User: How can a nanobody grip a site that mixes greasy helix surfaces, acidic side chains and loops rich in glycine and serine? The target is the phosphohistidine phosphatase SixA from Geovibrionaceae.

Target sequence: MEKTGGKSLFNVRINQVNVMRQYFIRHAHAQERHEWEEDDMLRPLTAEGKRRMELAARRYFSMYPAPYHVVTSEAVRAMQTAEIVCGVTKGELVREPLLNPGADIACWLEAVKKLPGNTTTAFVGHEPDMTDFLSFYMAGSSMEIVLKKGSICHLENRHLVNLVQQKLLTD

Starting nanobody: EVQLVESGGGLVQAGESLRLSCAASGSLSNVLAVGWYRQPPGKQREGVAAITKSGTTVYAESVKGRFAISKANAKNTVYLQMNSLRPEDTAVYYCKVFGRRYDYWGQGTQVTVSS

Folding the sequences together gives this model.
Amino acid sequence: MEKTGGKSLFNVRINQVNVMRQYFIRHAHAQERHEWEEDDMLRPLTAEGKRRMELAARRYFSMYPAPYHVVTSEAVRAMQTAEIVCGVTKGELVREPLLNPGADIACWLEAVKKLPGNTTTAFVGHEPDMTDFLSFYMAGSSMEIVLKKGSICHLENRHLVNLVQQKLLTD
Amino acid sequence: EVQLVESGGGLVQAGESLRLSCAASGSLSNVLAVGWYRQPPGKQREGVAAITKSGTTVYAESVKGRFAISKANAKNTVYLQMNSLRPEDTAVYYCKVFGRRYDYWGQGTQVTVSS
Repeated sequence: MEKTGGKSLFNVRINQVNVMRQYFIRHAHAQERHEWEEDDMLRPLTAEGKRRMELAARRYFSMYPAPYHVVTSEAVRAMQTAEIVCGVTKGELVREPLLNPGADIACWLEAVKKLPGNTTTAFVGHEPDMTDFLSFYMAGSSMEIVLKKGSICHLENRHLVNLVQQKLLTD
Repeated sequence: EVQLVESGGGLVQAGESLRLSCAASGSLSNVLAVGWYRQPPGKQREGVAAITKSGTTVYAESVKGRFAISKANAKNTVYLQMNSLRPEDTAVYYCKVFGRRYDYWGQGTQVTVSS
């Protein structure tokens, strides 16, 4: 490892090493389930869902650090949401079956622990799985959390910084 | 609504084992998780172990390898097997049900480990 750390290391260690930054994003608006005739895992985002997600991601990540990794459920609607976020943020897309619909708290805990505690990551998933996990992860207590499609819950070192419904970023 | 009653606490010597039980008045099959918490003398309450709806277990680092949590859904009961007890395990142990809307706590059971 080169010793650029003299100057760069000082700034990086102070600002980046001490913060675990996590974004939890509910997949954007998908086609209606009752109108979808194929495997639900294949149900895609609507065109409007894609446009609103891109706008929301551009606005949010103009104000907050971009994730280095975007970890996503394998459901098409989640992968498409993650691809939009990656297009905006230039983060690396990572497929994670542990986040697939029906994931319990233990699946989410395992997925979150796979990444180093000093990085910035976005996780794209489904309800109620994600808010069930977030209640446990932040508080160890039940909480009624509303996270609408395409909305972002932003934690730093497991503390809630923002929960922003997509409407606030797109209207 | 669920009521929780812990039992199995007591005074033991270091190195011995105890098994705590938490009997619930209702079904535990659909709760998000059930766990054990403890409050050492003069300290804040801390998580010890939890078992999720799917049966996956999570442990605090200080008890991993010594404690084992299990759930018997047919009996609406959660157990904490505590082996190789140490004086620092001395605490009131609480059972907690983690539900989507409400948490439920037991009244606690005292565990005292003498050296």

Advisor: It has to cover nonpolar surface while giving polar groups partners to replace the water they lose. Every structure and binding effect here comes from computation, not measurement. Numbering runs sequentially along each chain, without an antibody scheme.

User: What does T52N do in the binder's CDR2?

Advisor: Predicted binding is far weaker. T52 hydrogen-bonds to target D104, and asparagine may not reproduce that geometry, but the variant cannot be placed reliably, so the cause is uncertain.

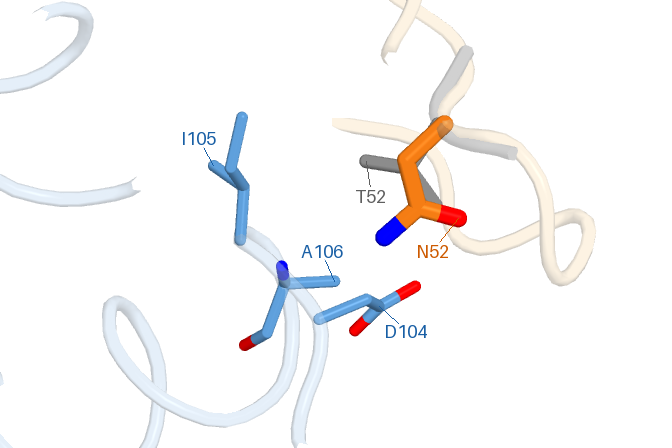
T52N laid onto the earlier design's pose, with the old side chain gray, the new one orange and target D104, I105 and A106 blue. In every panel, a dashed line is a polar contact in that particular model; the text follows the consensus of the predictions, so the two can differ.

User: And S54R, in the same loop?

Advisor: Predicted binding is about the same, so serine stays. Arginine trades serine's hydrogen bond to target D104 for one to the target's G102 backbone and lies against both residues, apparently an even exchange.

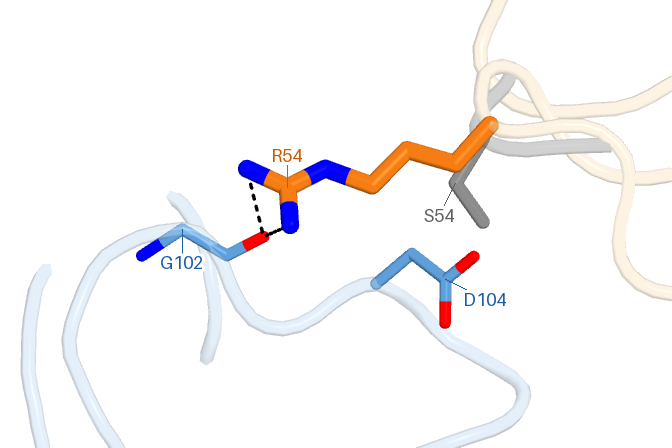
S54R near target G102 and D104, with the old binder laid onto the new pose.

User: What about T56N?

Advisor: This substitution is expected to enhance affinity, and the variant becomes the working design. Threonine rests against target A106, whereas asparagine hydrogen-bonds to target D104. Binder S54 loses its own bond to that aspartate, while binder V58 settles against target A106 and L109, so the gain may involve the wider loop.

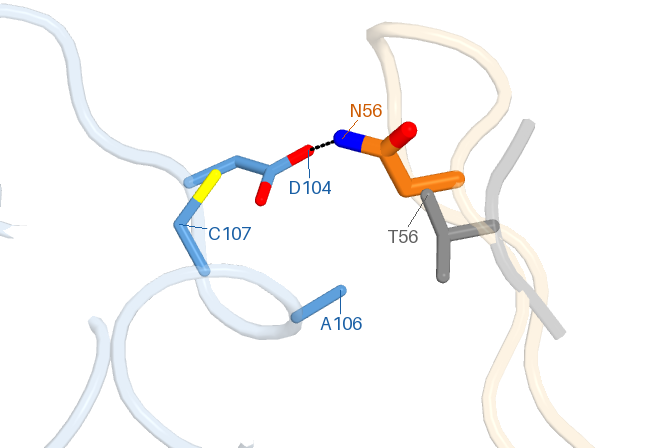
T56N beside target D104, A106 and C107.

User: With N56 in place, how does S54K fare?

Advisor: Predicted binding is stronger, and K54 is carried forward. Serine now only grazes target D104, and lysine reaches the target's G102 backbone, although binder D103 loses a backbone hydrogen bond to target S142. Arginine reaches G102 too; lysine may gain because serine no longer has a bond to give up, but the different backgrounds prevent a clean comparison.

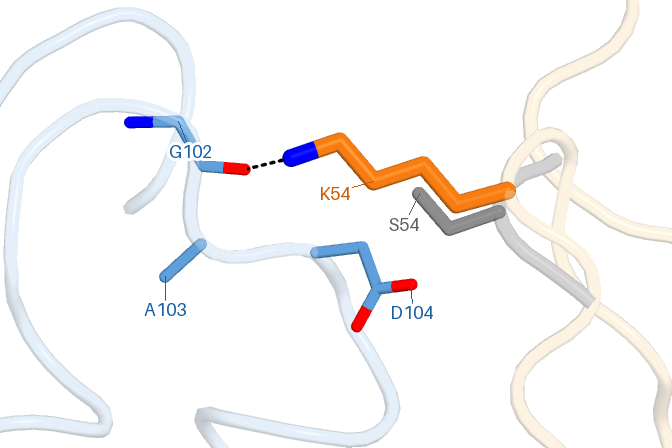
S54K with target G102, A103 and D104.

User: What happens with G99R in CDR3?

Advisor: It is expected to reduce affinity. Glycine only brushes target S142; R99 bonds to that serine through its backbone, while binder R101 loses a similar bond. That swap does not clearly explain the decline.

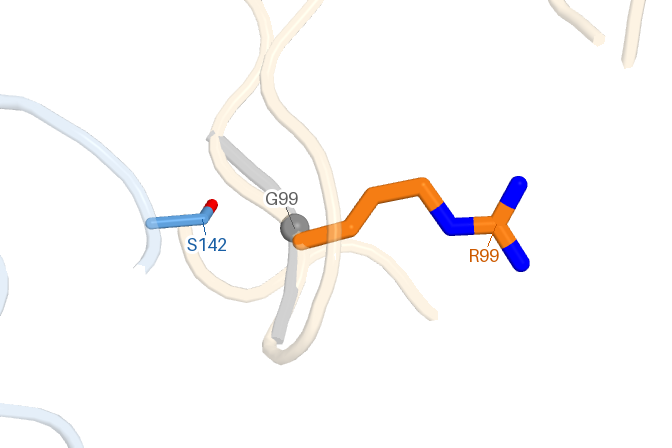
G99R next to target S142.

User: Back in CDR2, what does V58L do?

Advisor: Expected affinity hardly moves, and valine remains. Leucine keeps valine's contacts with target A106 and L109 and also reaches F136, so extra nonpolar contact does not automatically help.

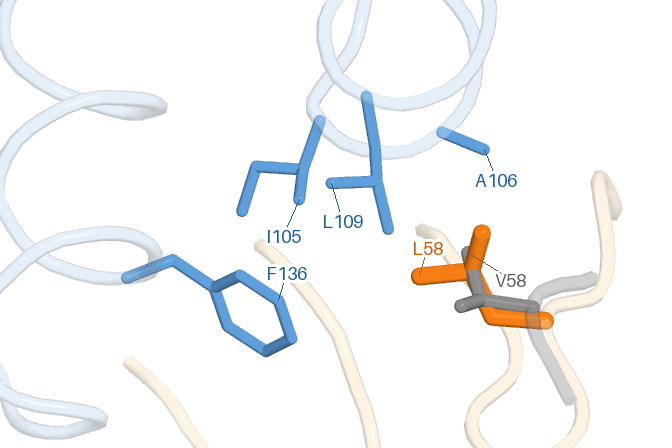
V58L among target I105, A106, L109 and F136.

User: How about D103Y in CDR3?

Advisor: Predicted binding is much weaker. Aspartate hydrogen-bonds to target S141 and S142, including the latter's backbone. Tyrosine merely leans on S141, and binder R101 loses its backbone bond to S142. A compact carboxylate can accept several hydrogen bonds at once, which probably suits this loop better than a bulky ring.

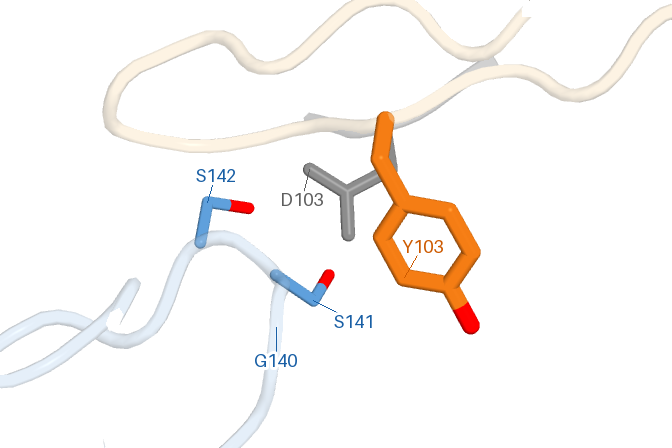
D103Y by target G140, S141 and S142.

User: And K96N, at the base of CDR3?

Advisor: The prediction is weaker binding. Lysine donates a hydrogen bond to the backbone of target G140, while asparagine, probably too short, makes no lasting contact. The backbone bond from binder R101 to target S142 also disappears.

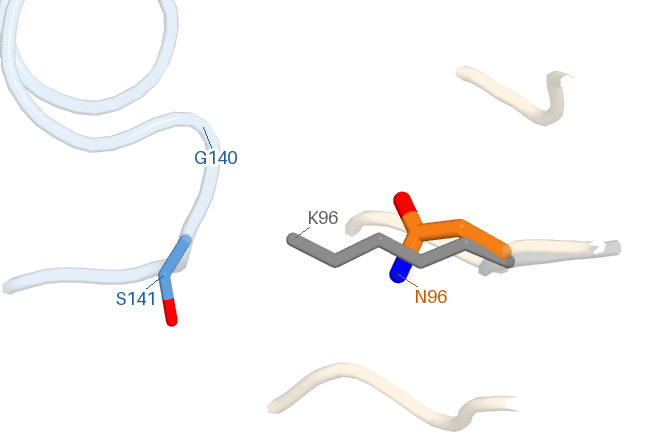
K96N near target G140 and S141.

User: What does R100P do?

Advisor: It is expected to reduce affinity sharply. Arginine forms a salt bridge with target D132. Proline removes the charge and constrains the CDR3 backbone; either could matter, and there is no dependable structure of this variant's complex to separate them.

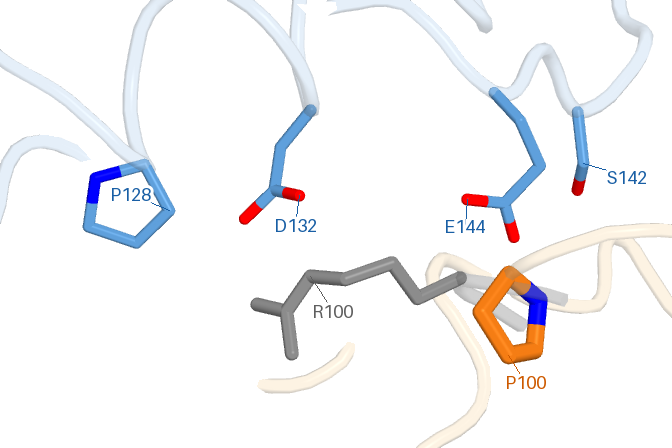
R100P with target P128, D132, S142 and E144.

User: What about A33L in CDR1?

Advisor: Stronger binding is predicted, and L33 joins K54 and N56 in the working design. Alanine has no persistent contact, whereas leucine reaches target I105 and F136, plausibly shielding their nonpolar surface from water. Elsewhere, binder Y37 gains contact with target L9, and binder V58 with target F10. Binder G99 also replaces R101 in making a backbone bond to target S142.

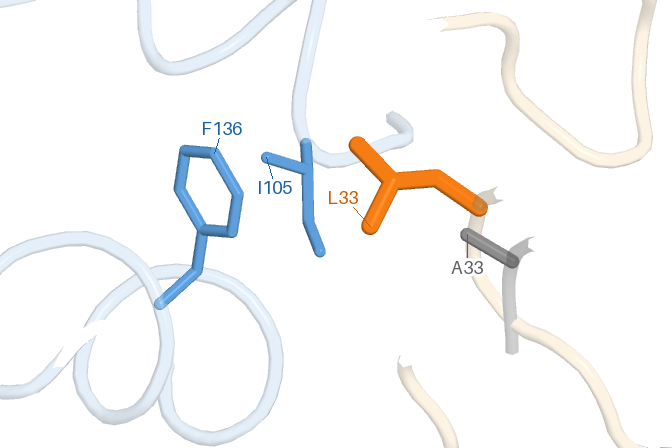
A33L beside target I105 and F136.

User: How does Y59F in CDR2 compare with that design?

Advisor: Predicted binding is essentially unchanged, so tyrosine stays. It only skims target F10, and phenylalanine holds no steady contact. Binder D103 loses a hydrogen bond to target S142 without evident cost.

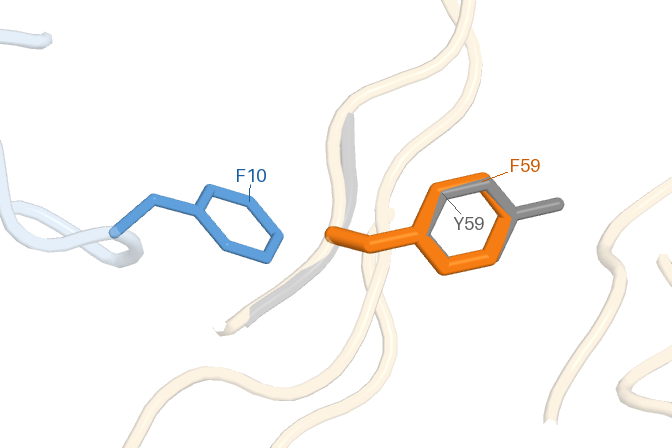
Y59F near target F10.

User: And R100Y?

Advisor: Far weaker binding is predicted. In the working design, arginine lies against target P128 and D132 and pairs with the latter's charge. The tyrosine variant's placement is uncertain, but since both proline and tyrosine fare badly, the missing salt bridge is a likely common cause.

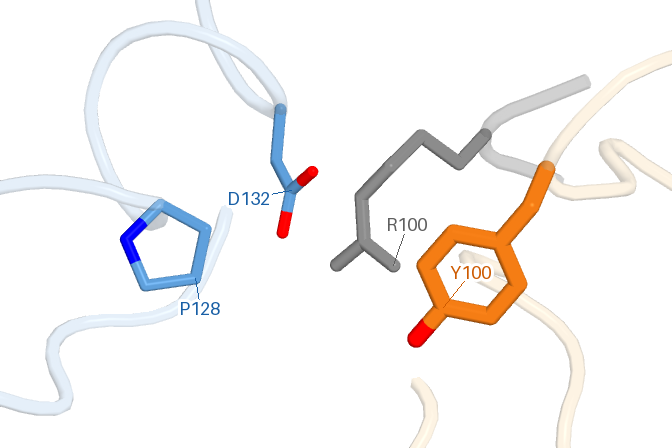
R100Y by target P128 and D132.

User: What happens with N56K?

Advisor: This substitution is expected to reduce affinity greatly. Asparagine's hydrogen bond to target D104 goes, and lysine lies against target A106 and C107 instead of pairing with the acid. Binder Y37 and V58 also lose target L9 and F10, respectively. Fit seems to matter more here than opposite charge.

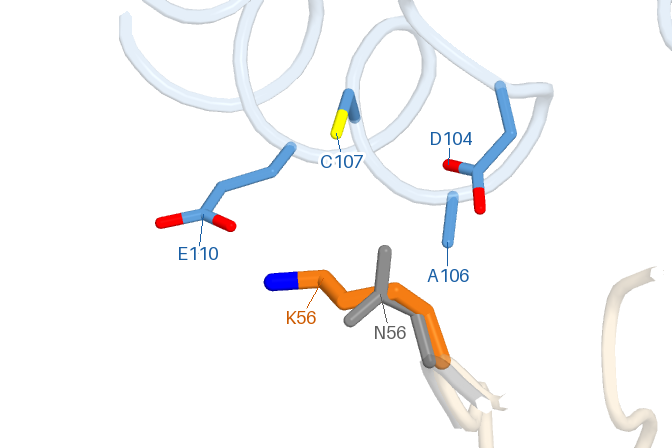
N56K among target D104, A106, C107 and E110.

User: What does Y59K do?

Advisor: It leaves expected affinity about level and is not kept. Lysine gives up tyrosine's faint contact with target F10 and finds no regular partner, suggesting, as phenylalanine does, that this position is peripheral.

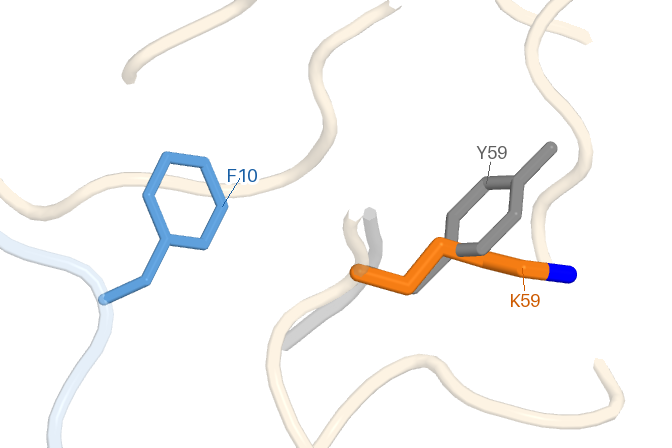
Y59K next to target F10.

User: And R101G in CDR3?

Advisor: Predicted binding stays much the same, and the working design keeps arginine. Its salt bridge to target E144 gives way to a bond from glycine's backbone to target S142. The binder also loses the Y37 contact with target L9, the V58 contact with target F10 and a D103 hydrogen bond to target S142. The contacts do not explain why so many losses cost so little.

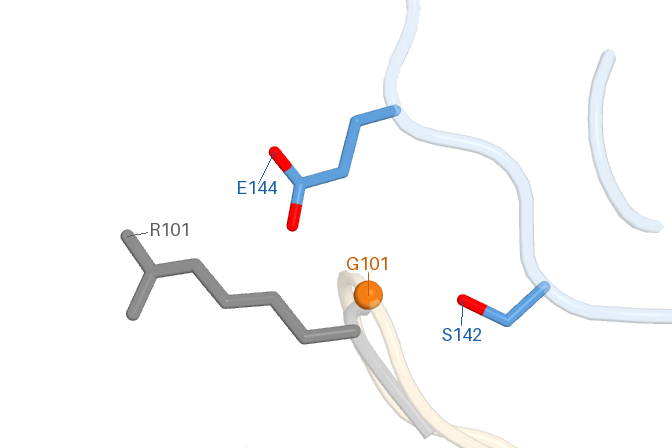
R101G with target S142 and E144.

User: Which design comes out best overall?

Advisor: The one carrying A33L, S54K and T56N. Its predicted binding is far stronger than the starting nanobody's, and its interface is modelled with confidence.

Final sequence: EVQLVESGGGLVQAGESLRLSCAASGSLSNVLLVGWYRQPPGKQREGVAAITKKGNTVYAESVKGRFAISKANAKNTVYLQMNSLRPEDTAVYYCKVFGRRYDYWGQGTQVTVSS

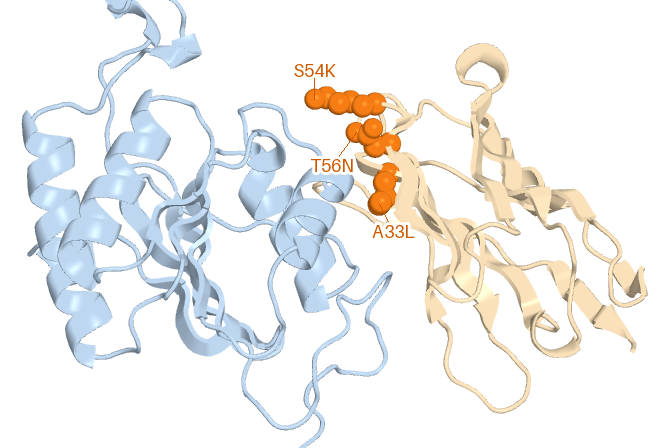
The whole final complex, with the target pale blue, the binder pale orange and the side chains changed by A33L, S54K and T56N as orange spheres.

User: So what does this target want from a binder?

Advisor: The predictions favor closely fitted polar groups around a nonpolar patch. In CDR2, that means short hydrogen-bonding side chains, T52 and N56, for target D104, with K54 reaching the target's G102 backbone. In CDR3, it means positively charged R100 against target D132, the long donor K96 for the target's G140 backbone, and the compact acceptor D103 for target S141 and S142. Glycine is preferred to arginine at binder position 99.

For target I105 and F136, the predictions favor leucine over alanine at binder position 33. Binder F98 covers the same patch and the adjoining loop, though no variant tests it.

They argue against asparagine at binder positions 52 and 96, lysine at 56, proline or tyrosine at 100, and tyrosine at 103. The substitutions tried at 58, 59 and 101 make little difference, so an added nonpolar contact or a salt bridge has to be judged by where it sits.